Biochemist: The target is a Bacillus endospore appendages core domain-containing protein: MREEKHKKSDCDCEKKPIKKPLSPPKPKPTSPTTSPVRDCCPPCDEIEIICTKLCGNLFLDQDVHYLEIWKKELNVKTIVTVSVFNSATSTTFLRVTVYRFGQSSIVFKVPRGNTLSATVEGVTTISVAREEDGVTEGTFCLEICFPFSDKTFFFN

The starting minibinder has 67 residues: HNYVYFPGKVGKIFRRFMRALLRMQRDPQNAERYRRRARRLFRKLMKIGSPEQRKEVEAIWRLLRNQ

A model of the two together, with the target as the first chain:
Amino acid sequence: MREEKHKKSDCDCEKKPIKKPLSPPKPKPTSPTTSPVRDCCPPCDEIEIICTKLCGNLFLDQDVHYLEIWKKELNVKTIVTVSVFNSATSTTFLRVTVYRFGQSSIVFKVPRGNTLSATVEGVTTISVAREEDGVTEGTFCLEICFPFSDKTFFFN
Amino acid sequence: HNYVYFPGKVGKIFRRFMRALLRMQRDPQNAERYRRRARRLFRKLMKIGSPEQRKEVEAIWRLLRNQ
């Protein structure tokens, strides 16, 4: 059982064959010159990557010292690109903390008037805090991605 | 990180649920049609799934339903 992942070469592997799953024997053979996909990478199950975006506003002051802007609820490993803008009207840095499963957190600080981003694997929680007392405002956007496969994870 | 498995008949319905969500994202012109299909499939999965399967399906639905 087995289908591929490299950048394409000049092969138009669409769906095979080959198209077909690599199921054993039943699939039709694919001609090297014309096959629609196929089968450049059988029997790999195709993995789709599902991504979604979440954006919001940030306003932190004497009453709200930090915000948990996202917490993972899925059991699959996620990759998140977090982007945080700190408005020029803020009084201090925004500190972004990206917590990971089984690893130390990734921390970065966004200066006023600037946007910084990070792409992090294995994210469990993301928080944003003002670095010092004062008022900060800005925005955030997250792109949250995870894999889905039709064939590998739904046996029977 | 442990995957939740969706075998058998529940798995067939789960695949249709995930495909409806993917098509909703990829076909904005028909997004509301696919959202309704995904919602019907979500409701079916909540009736027939195991507790672990229902929790995972619910988390996926909350993340993607408005995309």

Where does it sit?

Structural biologist: Binder helices 1 and 3 cover a hydrophobic patch around the target's Ile50, Leu74, Ile144, Phe146 and Phe148, bordered by its acidic Glu48, Glu73 and Asp150. All structures and outcomes here are computed, not measured.

Biochemist: The first step is R15F+L64S. In helix 1, Arg15 touches the target's Asp150; in helix 3, Leu64 meets its Ile50 and Thr52. Is the variant predicted to bind less well than the starting design?

Structural biologist: Yes, far less well, with no reliable placement. Losing a charge beside aspartate or a hydrophobic contact could each be responsible.

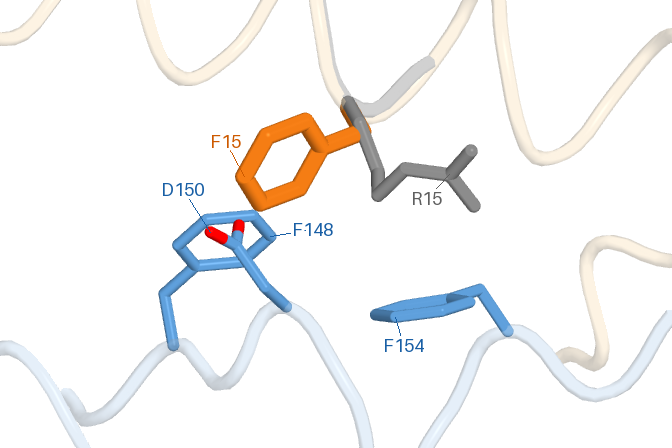
R15F near the target's Phe148, Asp150 and Phe154, with the old side chain gray, the new one orange and target residues blue. Each close-up shows one of several predicted models, with close polar atoms joined by dashes; the text counts only contacts that most of the models share.

Biochemist: Ala59, in helix 3, rests against the target's Glu73. Does A59K bring stronger predicted binding?

Structural biologist: No, it weakens greatly, and the docking becomes uncertain. Despite the attractive opposite charge, lysine may be too long here.

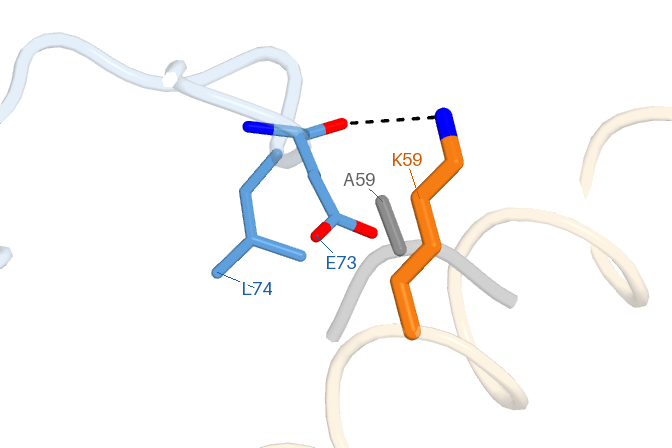
A59K beside the target's Glu73 and Leu74.

Biochemist: Arg37, in helix 2, has no consistent target contact. Does modelled binding rise after R37E?

Structural biologist: No, it stays about flat. Glutamate makes no lasting contact either, probably explaining why the charge reversal is tolerated.

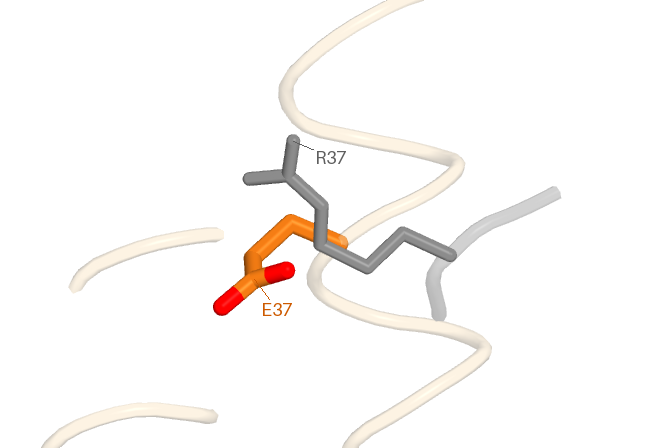
R37E, with no target residue close enough to draw.

Biochemist: Glu56, in helix 3, hydrogen-bonds to the backbone and side chain of the target's Asn75. Is predicted binding lower or higher after E56L?

Structural biologist: Much lower, with no dependable binding mode. Leucine's side chain cannot hydrogen-bond, so an anchor is presumably lost.

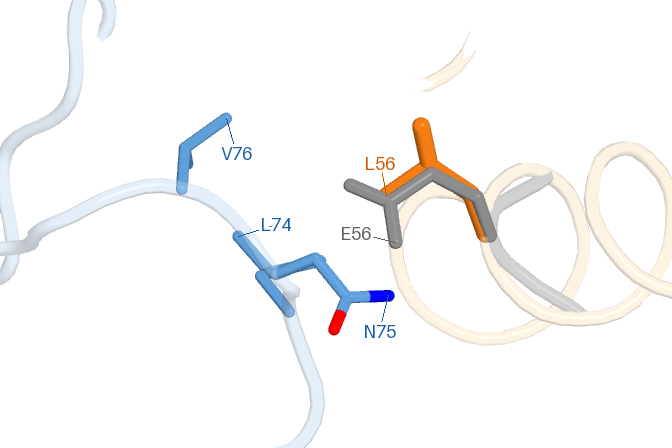
E56L near the target's Leu74, Asn75 and Val76.

Biochemist: Leu63, in helix 3, nestles against the target's Thr52, Ile144 and Phe146. Is the L63F variant expected to bind less well?

Structural biologist: Yes, far less well, and its position is unresolved. A flat, rigid ring may fit this spot poorly, even though it is hydrophobic.

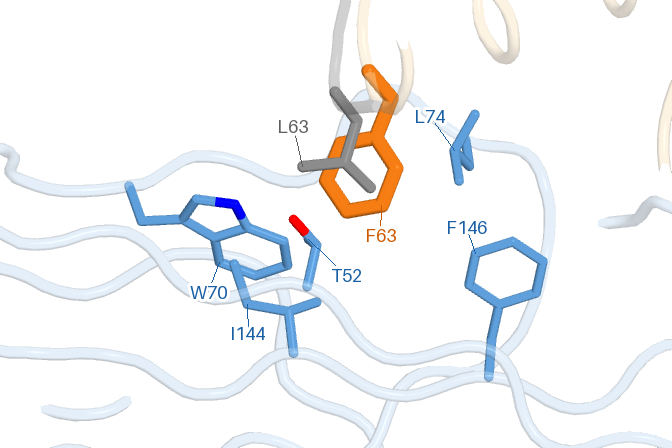
L63F among the target's Thr52, Ile144 and Phe146.

Biochemist: Gln25, in helix 1, hydrogen-bonds to the target's Cys51 backbone. Does Q25E strengthen computed binding?

Structural biologist: No, it roughly matches the running best. Glu25 only grazes target residues Ile49 to Cys51. The binder's Gln67 also loses its bond to the target's Lys53 backbone, while Leu64 gains the target's Phe146. Those bonds seem dispensable, or the new packing compensates.

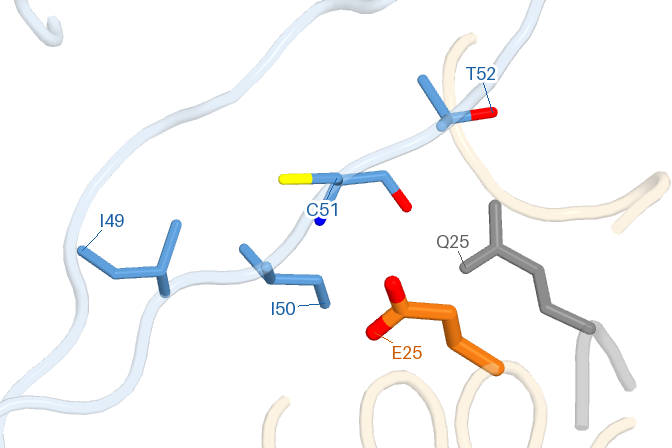
Q25E alongside the target's Ile49, Ile50 and Cys51.

Biochemist: Leu22, in helix 1, lies against the target's Ile50 and Phe148. Does predicted binding rise after L22I?

Structural biologist: Yes, it rises, and this becomes the running best. Ile22 keeps those contacts and also reaches the target's Glu48. Branching closer to the backbone may fit this surface better.

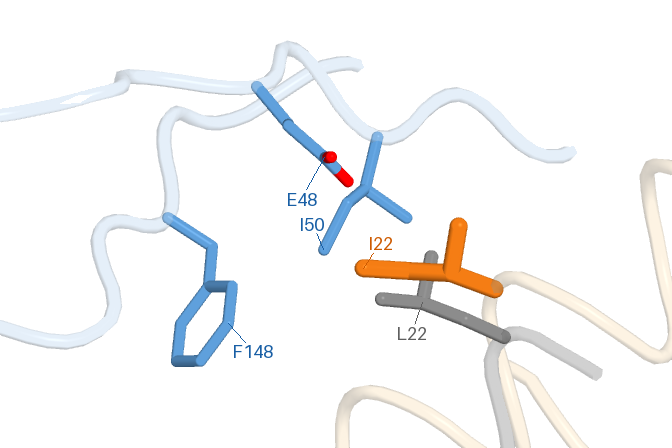
L22I with the target's Glu48, Ile50 and Phe148.

Biochemist: With Ile22 carried forward, Arg19 in helix 1 forms a salt bridge with the target's Asp150. Is modelled binding lower or higher after R19Y?

Structural biologist: Neither; essentially the same, so Arg19 stays. Tyr19 hydrogen-bonds to that aspartate, and the binder shifts. Its His1 pairs with the target's Lys77 backbone and its Tyr3 meets the target's Ile47 and Pro147, but its Arg26 loses a salt bridge to the target's Glu48. Gains and losses plausibly cancel.

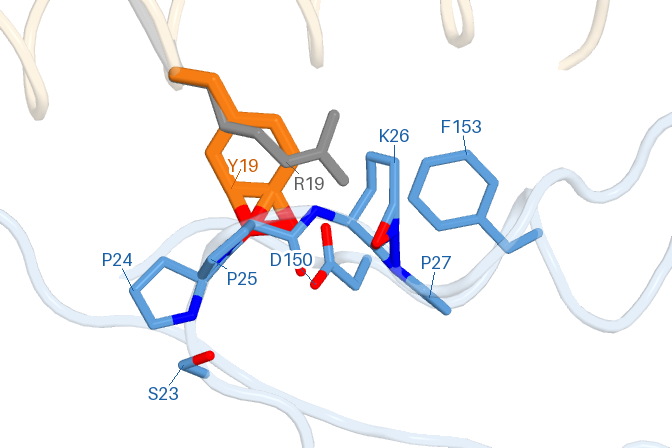
R19Y near the target's Asp150 and Phe153, with the old binder laid onto the new pose.

Biochemist: In helix 3, Ile60 contacts the target's Leu74, and Arg62 forms a salt bridge with its Glu73. Is I60R+R62Y predicted to bind less well?

Structural biologist: Yes, far less well, without a trustworthy arrangement. The pair puts a charge against a hydrophobic surface and removes an ion pair; either could be costly.

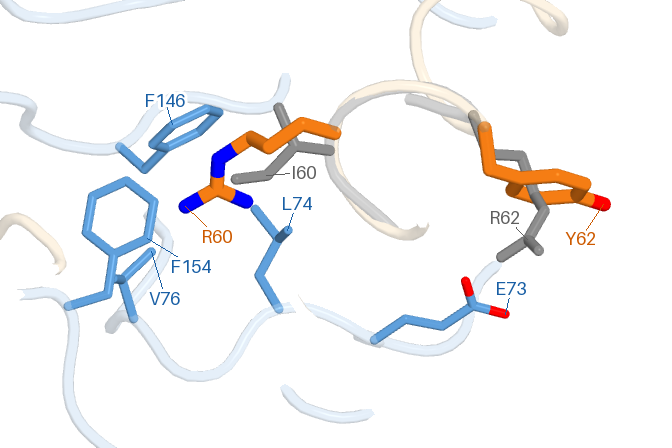
I60R+R62Y near the target's Glu73, Leu74 and Phe146.

Biochemist: Arg15 still touches the target's Asp150, and Leu64 its Ile50 and Thr52. Does R15K+L64V give stronger predicted binding?

Structural biologist: No, it weakens. Lys15 contacts the target's Phe155 instead, and Val64 only skims its Ile50, Thr52 and Phe146, although the binder's Leu63 gains a backbone hydrogen bond to Thr52. Shorter side chains may fail to reach their partners, but neither mutation is isolated.

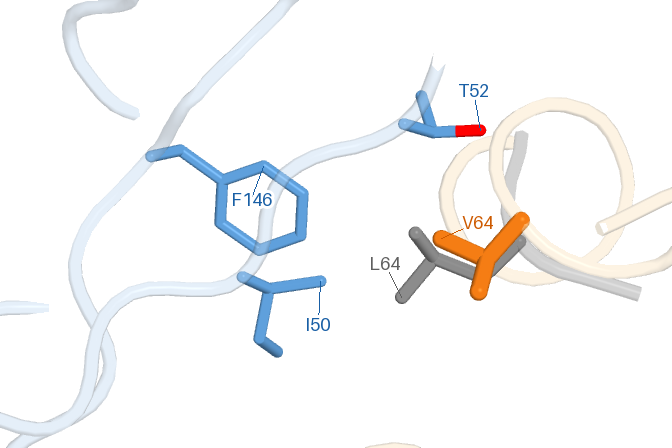
L64V facing the target's Ile50, Thr52 and Phe146.

Biochemist: Val4, in the N-terminal loop, touches the target's Asn75; Met18, in helix 1, meets its Phe146 and Phe148. Does computed binding rise after V4H+M18Y?

Structural biologist: No, it falls steeply, leaving no credible docked structure. Tyrosine might crowd the phenylalanines where flexible methionine fits, but histidine could equally be responsible.

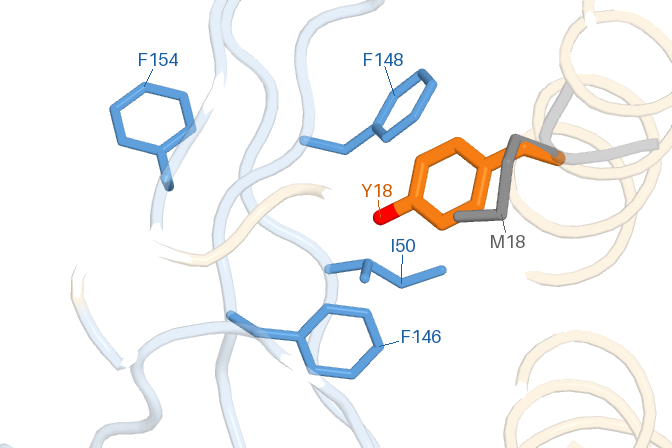
M18Y near the target's Ile50, Phe146 and Phe148.

Biochemist: Val4 again starts against the target's Asn75, while Glu56 hydrogen-bonds to that residue and touches its neighbor Leu74. Is predicted binding lower or higher after V4L+E56D?

Structural biologist: Higher, and both join the running best. The binder shifts: Leu4 lies against the target's Val76, Phe146 and Phe148 and makes backbone hydrogen bonds with its Pro147 and Ser149. Asp56 keeps only the bond to the target's Asn75 backbone. The binder's Tyr3 gains the target's Ile47, Pro147 and Ser149, while Arg26 loses the target's Glu48. A better-seated N-terminal loop is a plausible reason, though the credit cannot be divided between the mutations.

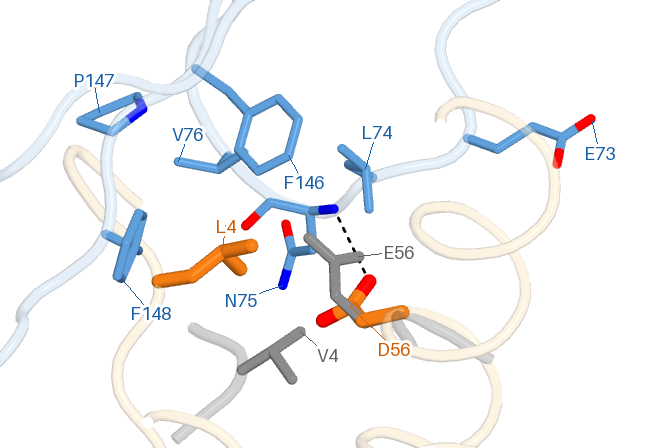
V4L+E56D near the target's Asn75, Val76, Phe146 and Phe148, with the old binder laid onto the new pose.

Biochemist: Met18 now contacts the target's Ile50, Phe146 and Phe148. Is the M18N variant expected to bind less well?

Structural biologist: Yes, far less well, with no secure placement. Short, polar asparagine probably cannot cover this hydrophobic cluster.

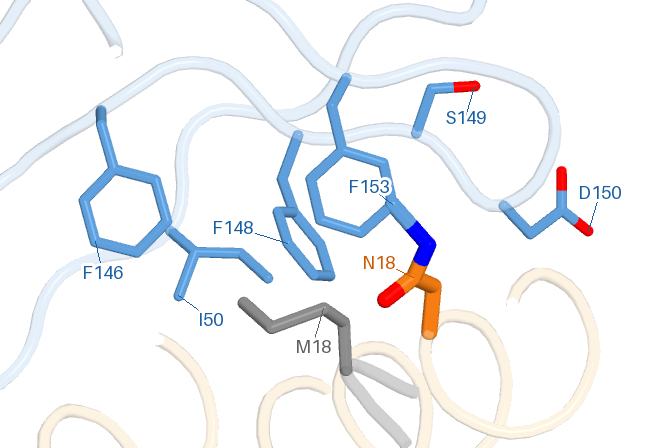
M18N facing the target's Ile50, Phe146 and Phe148.

Biochemist: Ala59 touches the target's Glu73 and Leu74, and Leu63 its Thr52 and Ile144. Does A59L+L63W strengthen modelled binding?

Structural biologist: No, it weakens. Leu59 keeps the same partners, but Trp63 switches to the target's Leu74 and Phe146. The binder's Leu4 loses Phe146, and its Asp56 loses the target's Asn75 backbone. Added bulk at either position may unsettle these contacts.

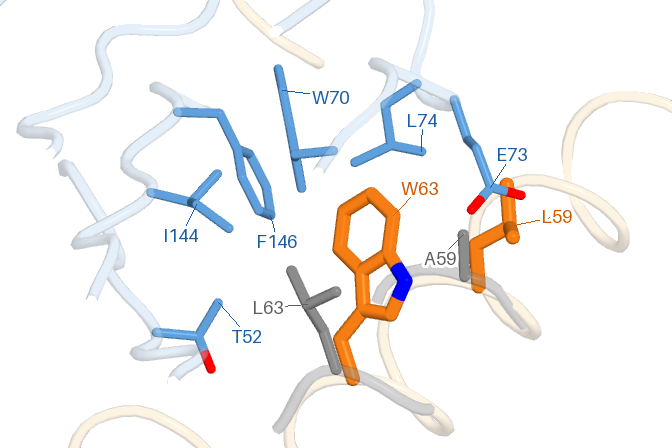
A59L+L63W near the target's Thr52, Glu73, Leu74, Ile144 and Phe146.

Biochemist: Tyr3, in the N-terminal loop, rests on the target's Ile47, Pro147 and Ser149. Does predicted binding rise after Y3K?

Structural biologist: No, it falls sharply. Lys3 touches the target's Phe154 instead, while the binder's Asp56 and Ile60 lose their respective links to the target's Asn75 backbone and Phe146. The ring probably helps seat the loop and, through it, the rest of the binder.

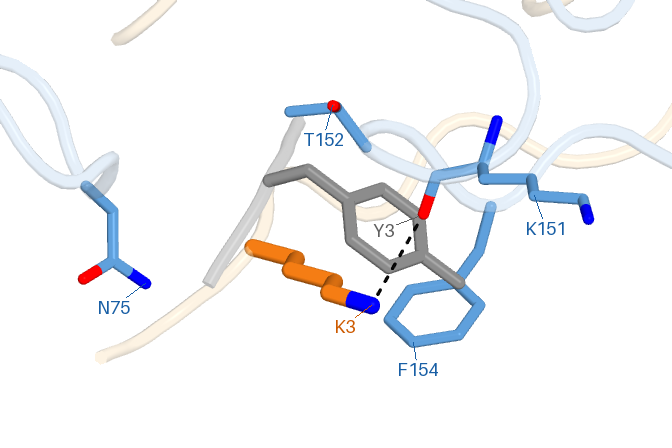
Y3K near the target's Asn75, Lys151, Thr152 and Phe154, with the old binder laid onto the new pose.

Biochemist: Phe14, in helix 1, only brushes the target's Phe148. Is computed binding lower or higher after F14E?

Structural biologist: Much lower, and the complex is poorly defined. That faint contact does not explain it. Phenylalanine may support the binder's fold, or a charge may be unwelcome beside the hydrophobic patch.

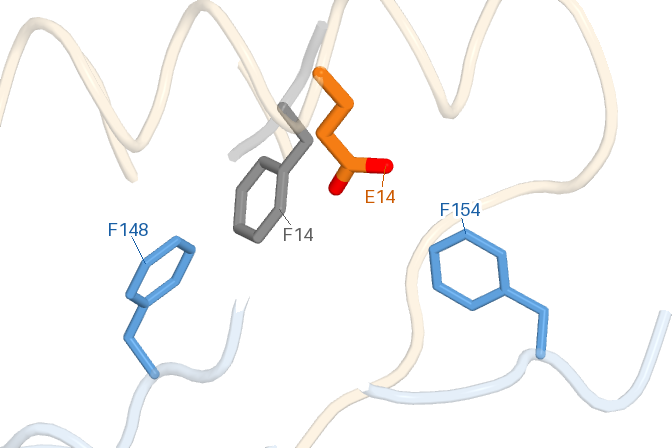
F14E near the target's Phe148 and Phe154.

Biochemist: Which design is best overall?

Structural biologist: The one carrying V4L+L22I+E56D, with a confidently modelled interface and far better predicted binding than the start: HNYLYFPGKVGKIFRRFMRALIRMQRDPQNAERYRRRARRLFRKLMKIGSPEQRKDVEAIWRLLRNQ

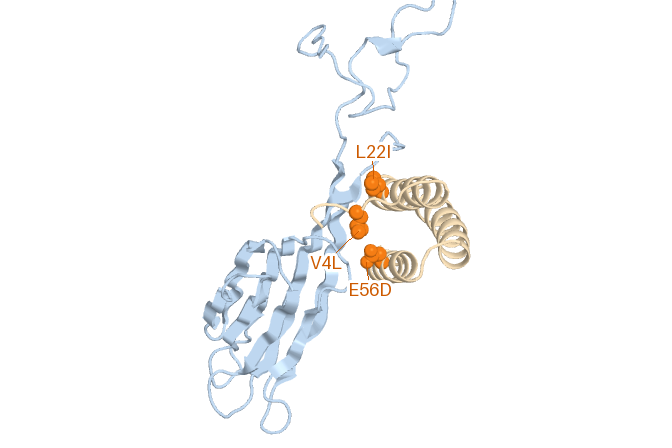
The whole final complex, with the target pale blue, the binder pale orange and side chains that differ from the start as orange spheres.

Biochemist: What does this target want from a binder?

Structural biologist: The predictions favor well-fitted nonpolar side chains over its hydrophobic patch: the binder's Met18, Ile22 and Leu63, along with Leu4, Ile60 and Leu64, though those three change only in paired mutations. They favor a ring at binder position 3, with the N-terminal backbone bonded to the target's Pro147 and Ser149, and keeping Phe14 and a small residue at 59.

At the rim, they favor a hydrogen-bond acceptor at binder position 56 for the target's Asn75. Binder Arg15 and Arg19 face the target's Asp150, and Arg62 its Glu73, but the need for those charges is unproven. Tyr19, Glu25 and Glu37 are each tolerated.

They argue against a polar replacement at 18, lysine at 3 or 59, glutamate at 14, leucine at 56 and aromatic bulk at 63.